# An antibody Fv against a molybdopterin synthase sulfur carrier subunit

The starting design was an antibody Fv directed at the molybdopterin synthase sulfur carrier subunit from Caldisericota, or possibly one domain of it. No experiment stands behind these structures or binding outcomes; all are predictions.

Target sequence: MKLKVYGLFREKSGIEEVELAGANFLEILENLIKKAPMLKSDVFDENIKLKENVYLLNGRNINLLEGIETQVKDGDTITVFPIITGG

Starting design: VH: QVQLVQSGAEVKKPGASVKVSCKASGYSSYLNLDHWVRQAPGQGLEWMGRISELHDETKYAPRLQDRVTMTRDTSTSTVYMELSSLRSEDTAVYYCARLLRATRPQKHYWGQGTTVTVSS VL: DVVMTQSPLSLPVTLGQPASISCKSSQSLVDSMGDTGLNWFQQRPGQSPRRLIYEASNRASGVPDRFSGSGSGTDFTLKISRVEAEDVGVYYCMQDVELPDTFGQGTRLEIK

Here is the predicted structure of the unmutated complex.
Amino acid sequence: MKLKVYGLFREKSGIEEVELAGANFLEILENLIKKAPMLKSDVFDENIKLKENVYLLNGRNINLLEGIETQVKDGDTITVFPIITGG
Amino acid sequence: QVQLVQSGAEVKKPGASVKVSCKASGYSSYLNLDHWVRQAPGQGLEWMGRISELHDETKYAPRLQDRVTMTRDTSTSTVYMELSSLRSEDTAVYYCARLLRATRPQKHYWGQGTTVTVSS
Amino acid sequence: DVVMTQSPLSLPVTLGQPASISCKSSQSLVDSMGDTGLNWFQQRPGQSPRRLIYEASNRASGVPDRFSGSGSGTDFTLKISRVEAEDVGVYYCMQDVELPDTFGQGTRLEIK
């Protein structure tokens, strides 16, 4: 799967786009953190709960799907970026 | 499926230490929280502490923090709990538990328990 | 420490009848993310505990739908809609909002 990183996550990791393996979003995020350990506290809190960020599968928010267990397949595009506060 | 297998029963004298192991098999993740909980004979459950691989962090119950040490060996998927300066009131079954909190429903696994008997 | 108080401590029930267990906490169990850190565990005789309910009302994986949790803030209830023989054991509430994690005293469910 192709994963695209935007905003502060791109700045911190130096990753714009990367190929990652995984059958669902949880596995993809695990592999992202292995590749970019500096993002671990931005994605998971101290109690290993998923923090509120934007997680998209083919442009669609996973909150409208099956959440972190949303299935993924080859050819899918995954997008991850922080929620922009200020509204 | 995750299985947590703990080391065998131990008999100790007061003042000794005990180290209990908990090995995970069948599934490996670094996003787990591993807890230790004990239960004295005929009593309820007491939380002892937890260890996080992701954050490389341990938290201990204040009542035990001077005597308990929790460590992990990532290469063998094993966590350890060591309790020093044992007293008779430390006689209990010691459980490890693993929590994967990120999924819905959350996944939670328990070891089979390790009986530690402290007697003079 | 957060004190968790269960009632009743002993609960004899007729097979097929409902059962209800109360748990009260000494402070709110709503965490910084807005989730309620109240859990229910079952321990059958001679077995390790298992989680039934997390975040006050969500059934853990593999838990039958006759188990339900409710409540908010400081007052919580575990209900079994129709008690079966396999439900015999001790039930614990537990909070994981403030360290150290703390359990209630336990409620022993028995078939009369």

Numbering runs sequentially along each chain, without an antibody scheme. Binder residues are marked VH or VL, and unmarked residues belong to the target.

The Fv sat across helices and loops of the target. In CDR-H1, VH Ser29 and VH Tyr30 hydrogen-bonded to helical Glu30, VH Leu31 lay against Glu30, Phe44 and Ile48, and VH Leu33 met Asn47 and Ile48. In CDR-H2, VH Arg50 hydrogen-bonded to Asn47, VH Leu54 covered Lys40, Phe44 and Ile48, and VH His55 rested on the loop at Asp45 and Glu46. CDR-H3 reached Lys49 and Glu69, while VL Asp31 and VL Asp35 in CDR-L1 formed salt bridges with Lys49.

1. With VH His55→Asn applied, predicted binding was reduced. The histidine had packed against Asp45 and Glu46 and hydrogen-bonded to the Asp45 backbone. The variant could not be placed reliably, so it is only an inference that the smaller amide covered this loop less well than a ring. The starting design remained the current lead.

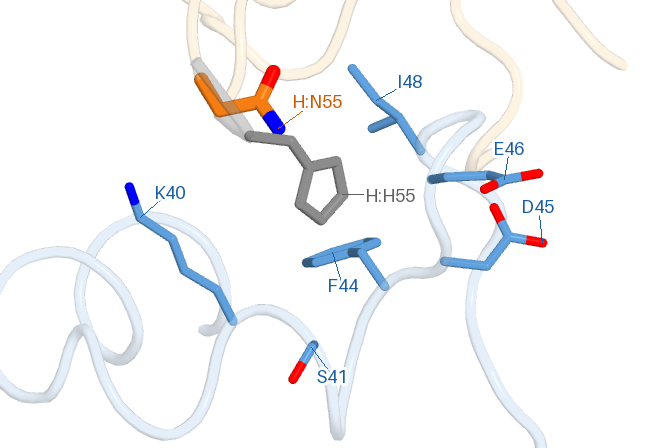
VH His55→Asn near Phe44, Asp45 and Glu46, with the old side chain gray, the new one orange and target residues blue. Throughout, dashed lines are the polar contacts of just the one model drawn; the description keeps to bonds found in a majority of the models.

2. Adding VH Leu31→Val + VL Gly37→Glu was expected to make binding tighter, and the variant became the current lead. Valine kept the leucine's contacts with Glu30, Phe44 and Ile48. In CDR-L1, the glutamate formed a salt bridge to Lys49 where glycine had made no lasting contact. VH Lys107 also paired with Glu69, while VH Tyr30 left Ile33 and VH Arg104 lost its backbone hydrogen bond to Glu69. More negative charge around Lys49 plausibly helped, but neither mutation was tested alone.

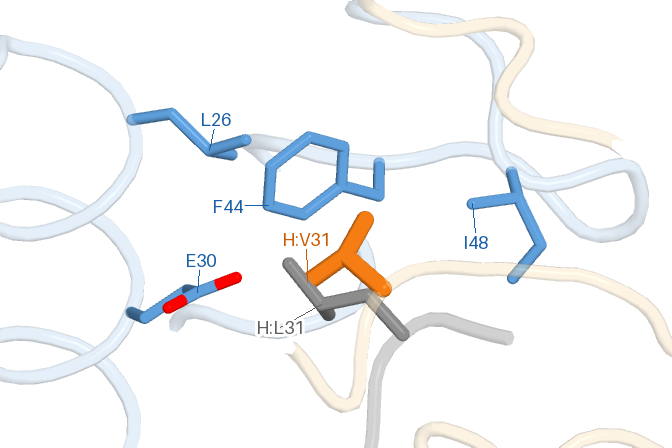
VH Leu31→Val among Leu26, Glu30, Phe44 and Ile48.

3. Against the current lead, VH Tyr30→Ile was predicted to leave binding about the same, and it was not kept. Tyrosine had lain along Glu30 and Lys34 on the helix, whereas isoleucine reached only Glu30. The Lys34 contact seemed dispensable.

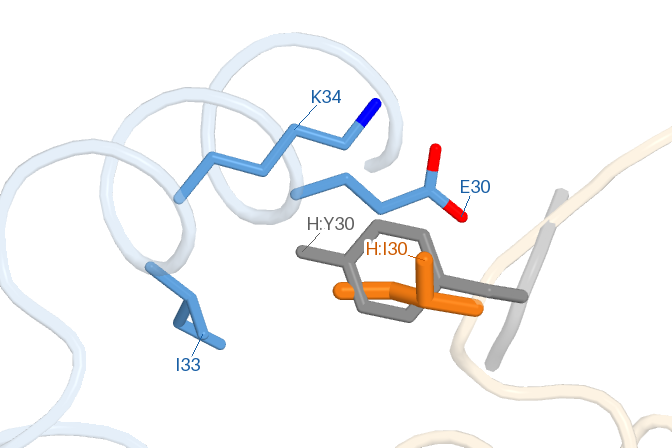
VH Tyr30→Ile beside Glu30, Ile33 and Lys34.

4. What VH Tyr30→His did to modelled binding was essentially nothing, so tyrosine stayed. Histidine held Lys34 and gave up Glu30, while VH Val31 shifted from Ile48 to Leu26. Together with step 3, this suggested a position tolerant of quite different side chains.

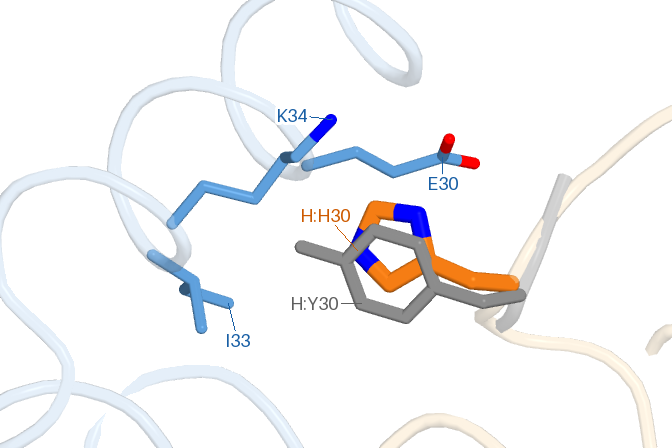
VH Tyr30→His beside Glu30, Ile33 and Lys34.

5. With VH Val31→Leu + VH His55→Tyr applied, predicted binding was roughly maintained, and neither was carried forward. Leucine added Leu26 to the valine's contacts. Tyrosine preserved the histidine's packing on Lys40, Glu46 and Ile48 and its hydrogen bond to the Asp45 backbone, adding packing on Asp45 and a bond to the Phe44 backbone. However, VH Arg104 came close to the similarly charged Lys49. Gains and costs may have cancelled; extra contacts do not guarantee a better prediction.

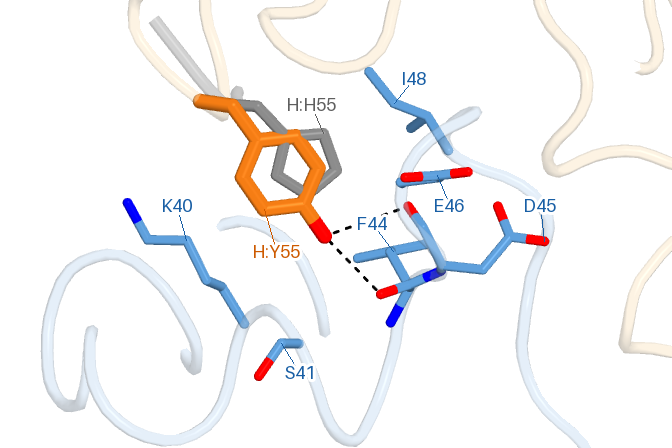
VH His55→Tyr with Lys40, Phe44, Asp45, Glu46 and Ile48.

6. Adding VH His55→Phe was expected to tighten binding, and it entered the current lead. The hydrogen bond to the Asp45 backbone disappeared, but the ring packed against Ser41, Phe44 and Asp45 as well as Lys40, Glu46 and Ile48. VL Met33 also gained contact with Lys51. Broad nonpolar coverage apparently outweighed the lost bond, since even charged residues offer carbon surfaces for a ring to lie on.

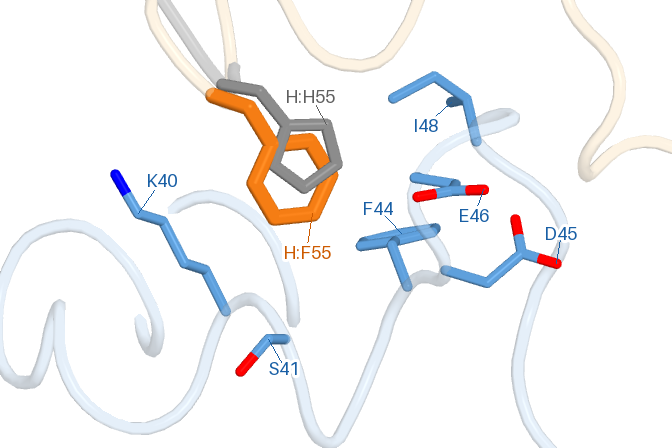
VH His55→Phe with Lys40, Ser41, Phe44, Asp45, Glu46 and Ile48.

7. Against the current lead, VH Ser29→Thr was predicted to make little difference, and serine was retained. Both hydroxyl side chains hydrogen-bonded to Glu30, and the added methyl group brought no evident benefit. Elsewhere, VL Met33 slipped off Asp45.

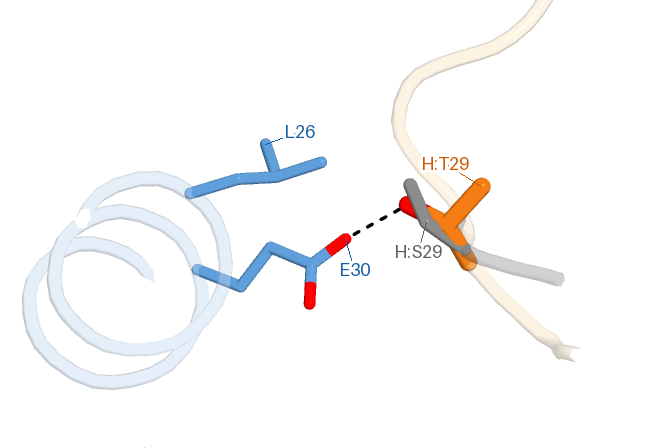
VH Ser29→Thr near Leu26 and Glu30.

8. The effect of VL Met33→Asp on computed binding was negligible, and it was set aside. This CDR-L1 methionine had spread across Asp45, Lys49 and Lys51. Aspartate formed a salt bridge with Lys49 but also sat near the negative Asp45. Repulsion and lost packing probably offset the attraction.

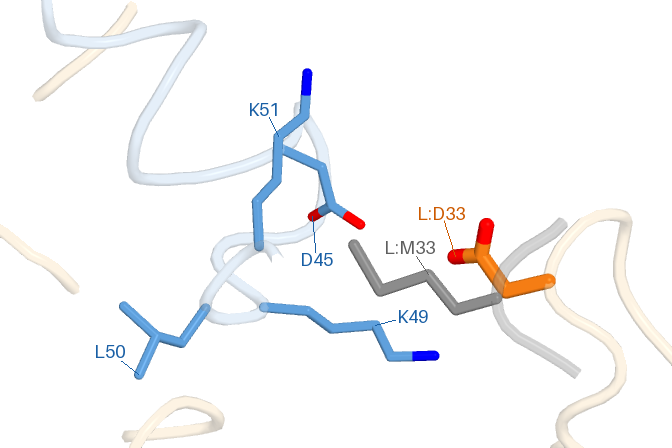
VL Met33→Asp with Asp45, Lys49 and Lys51.

9. With VH Leu54→Phe applied, predicted binding fell, so leucine stayed. The new residue kept the backbone hydrogen bond to Lys40 and the packing on Lys40, Phe44 and Ile48, and also reached Ile33. VH Tyr27 picked up Glu27, but VH Phe55 lost Ser41 and VL Met33 lost Lys49 and Lys51. The larger ring may have disturbed how the rest of the Fv was seated.

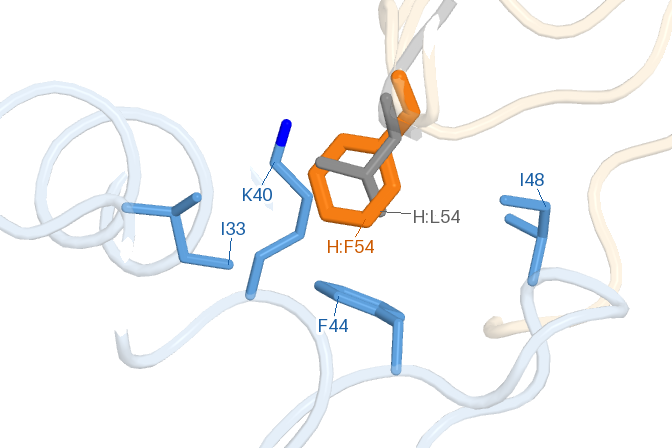
VH Leu54→Phe among Ile33, Lys40, Phe44 and Ile48.

10. Adding VH Val31→Phe + VH Arg101→Leu was expected to make binding much weaker, and the pair was dropped. Phenylalanine added Ile48 to the valine's contacts with Leu26, Glu30 and Phe44. In CDR-H3, arginine had hydrogen-bonded to the Asn47 backbone and packed along Asn47 and Lys49, whereas leucine only grazed that loop. VH Tyr30 lost its bond to the Glu30 backbone, VL Met33 left Lys51, and VH Glu57 approached the like-charged Glu46. Either mutation, or both, could have caused the decline.

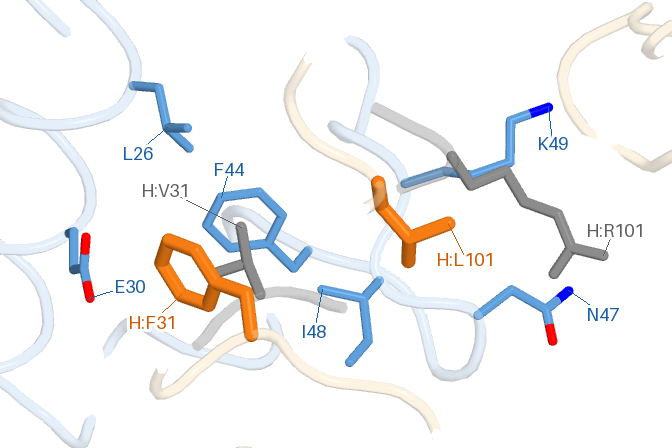
VH Val31→Phe + VH Arg101→Leu with Leu26, Glu30, Phe44, Asn47, Ile48 and Lys49.

11. Against the current lead, VH Val31→Ile + VH Arg101→Ile was predicted to give a poorer binder and was not adopted. VH Ile31 traded Leu26 for Ile48, while VH Ile101 kept Lys49 but lost the packing and hydrogen bond at Asn47. Glu46 gained a salt bridge from VH Lys59, along with a repulsive neighbour in VH Glu57. The lost hold on Asn47, shared with step 10, was a plausible cause.

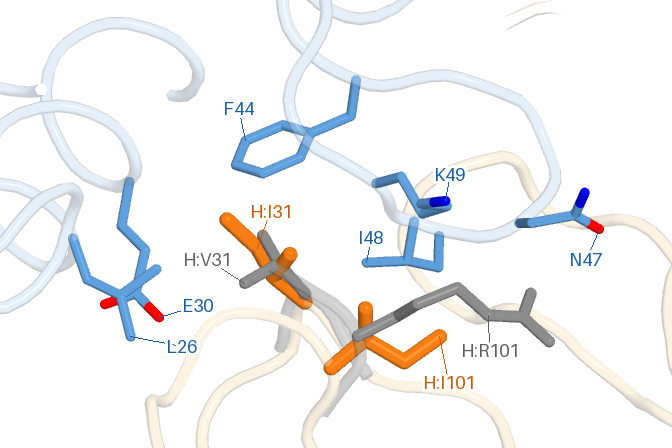
VH Val31→Ile + VH Arg101→Ile with Leu26, Glu30, Phe44, Asn47, Ile48 and Lys49.

12. VH Ser29→Asn did essentially nothing to modelled binding and was not kept. Asparagine hydrogen-bonded to Glu30 as serine and threonine had, suggesting that any of these small donors would serve. VH Tyr30 bonded to Glu30 through its own backbone instead of the target's, VH Arg104 neared Lys49, VH Phe55 left Ser41 and VL Met33 left Lys49, all without clear net effect.

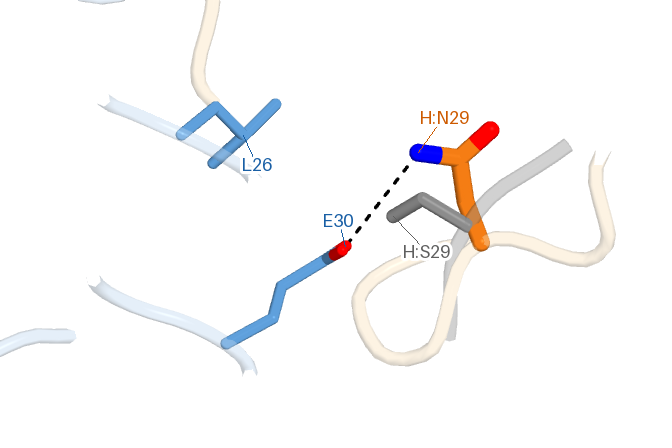
VH Ser29→Asn near Leu26 and Glu30.

13. With VH Leu33→Ser applied, predicted binding was about maintained, and the current lead stood. Leucine had packed against Asn47 and Ile48, but serine made no persistent contact. Hydrogen bonds from VH Arg50 to Asn47 and from VH Tyr30 to the Glu30 backbone also vanished. The contacts did not explain why these losses were tolerated.

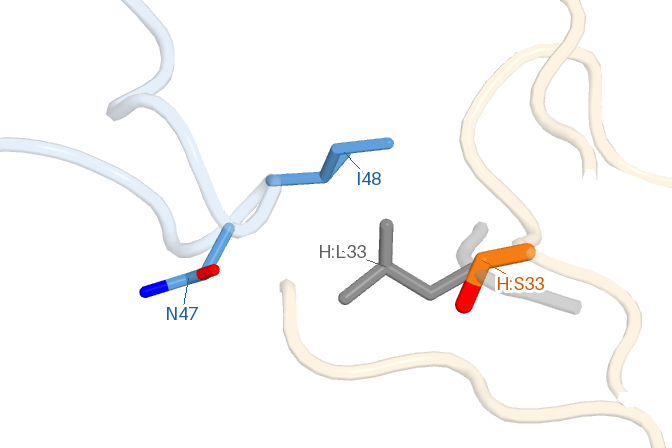
VH Leu33→Ser beside Asn47 and Ile48.

14. Adding VH Ser52→Phe + VH Arg104→Asp was expected to weaken binding greatly, and both were discarded. The CDR-H2 serine had only brushed Ile48, and the CDR-H3 arginine had only brushed Glu69. No dependable model of the new complex emerged. Crowding by the ring and repulsion between aspartate and Glu69 were both possible, but could not be told apart.

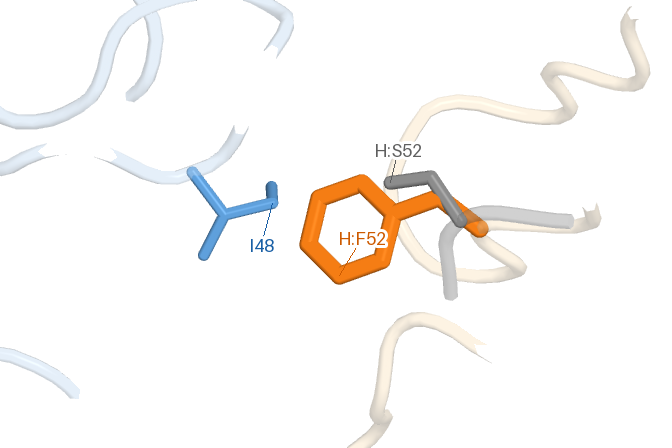
VH Ser52→Phe near Ile48, with the variant laid onto the earlier design's pose.

15. Against the current lead, VH Arg101→Ile alone was predicted to leave a poorer binder, so arginine stayed. Isoleucine again touched Lys49 without packing on Asn47 or bonding to its backbone. This mutation was therefore enough to give a decline like that in step 11. A short, branched hydrocarbon presumably could not replace arginine's reach and hydrogen-bond donors.

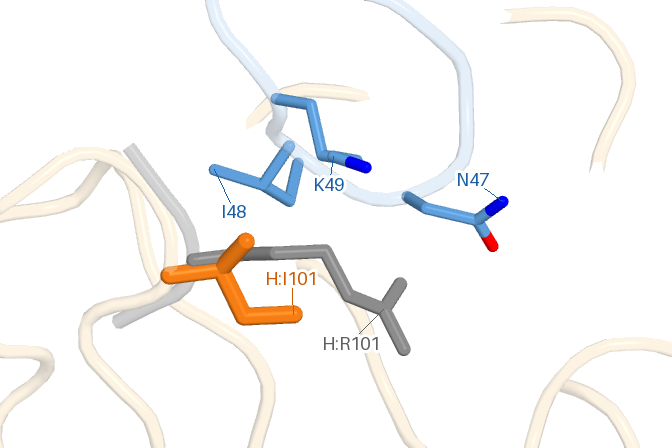
VH Arg101→Ile beside Asn47, Ile48 and Lys49.

16. What VH Leu100→Tyr did to computed binding was improve it, making this the current lead. The CDR-H3 leucine had made no stable target contact, and tyrosine only skimmed Ile48. VH Arg101 moved its packing from Asn47 to Ile48, VH Leu54 and VH Phe55 released Ile48, and VH Glu57 drew near Glu46. These contacts did not clearly explain the gain, though the ring may have helped shape CDR-H3.

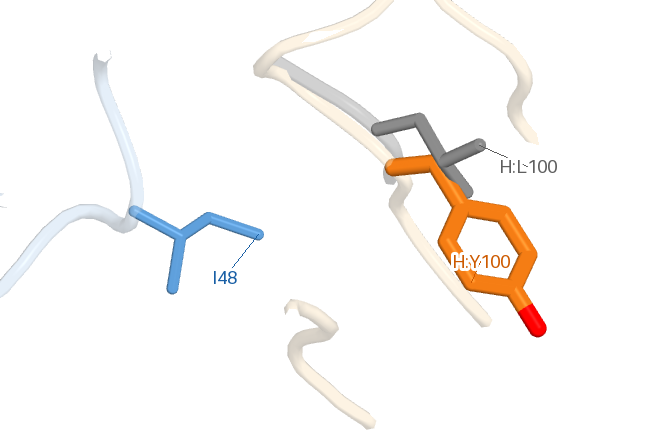
VH Leu100→Tyr near Ile48.

17. With VH Leu54→Ile applied, predicted binding was essentially maintained, and leucine was retained. Both isomers packed against Lys40 and Phe44 and made the backbone hydrogen bond to Lys40. Alongside step 9, this suggested that a medium aliphatic side chain fitted better than a larger ring.

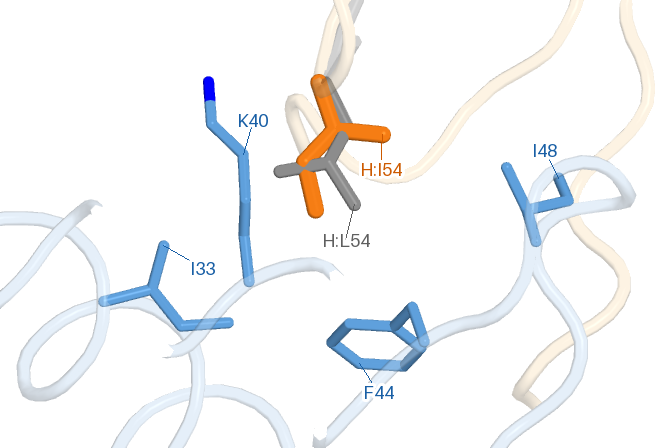
VH Leu54→Ile among Ile33, Lys40, Phe44 and Ile48.

The highest-ranked design was that of step 16, carrying VH Leu31→Val + VH His55→Phe + VH Leu100→Tyr + VL Gly37→Glu. Its predicted binding was far better than the starting design's, with moderate confidence in the modelled interface.

Final design: VH: QVQLVQSGAEVKKPGASVKVSCKASGYSSYVNLDHWVRQAPGQGLEWMGRISELFDETKYAPRLQDRVTMTRDTSTSTVYMELSSLRSEDTAVYYCARLYRATRPQKHYWGQGTTVTVSS VL: DVVMTQSPLSLPVTLGQPASISCKSSQSLVDSMGDTELNWFQQRPGQSPRRLIYEASNRASGVPDRFSGSGSGTDFTLKISRVEAEDVGVYYCMQDVELPDTFGQGTRLEIK

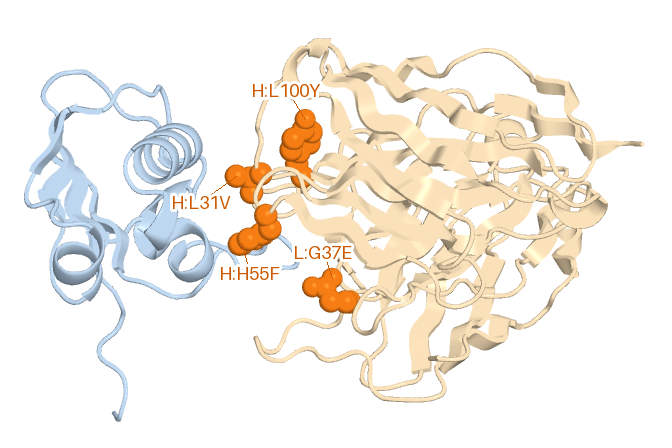
The final complex, with the target pale blue, the binder pale orange and side chains that differ from the start as orange spheres.

For this target, the predictions favor nonpolar coverage of the surface around Phe44 and Ile48, with phenylalanine at VH 55, leucine or isoleucine at VH 54, and a modest aliphatic residue such as valine at VH 31. They favor arginine at VH 101 to reach the Asn47 backbone, with tyrosine beside it at VH 100 for less certain reasons. The best models also surrounded Lys49 with acidic residues at VL 31, 35 and 37 and offered Glu30 a small hydrogen-bond donor at VH 29. VH 30, VH 33 and VL 33 tolerated the replacements tried. The predictions disfavor asparagine at VH 55, phenylalanine at VH 54, aliphatic replacements at VH 101, and the combination of phenylalanine at VH 52 with aspartate at VH 104.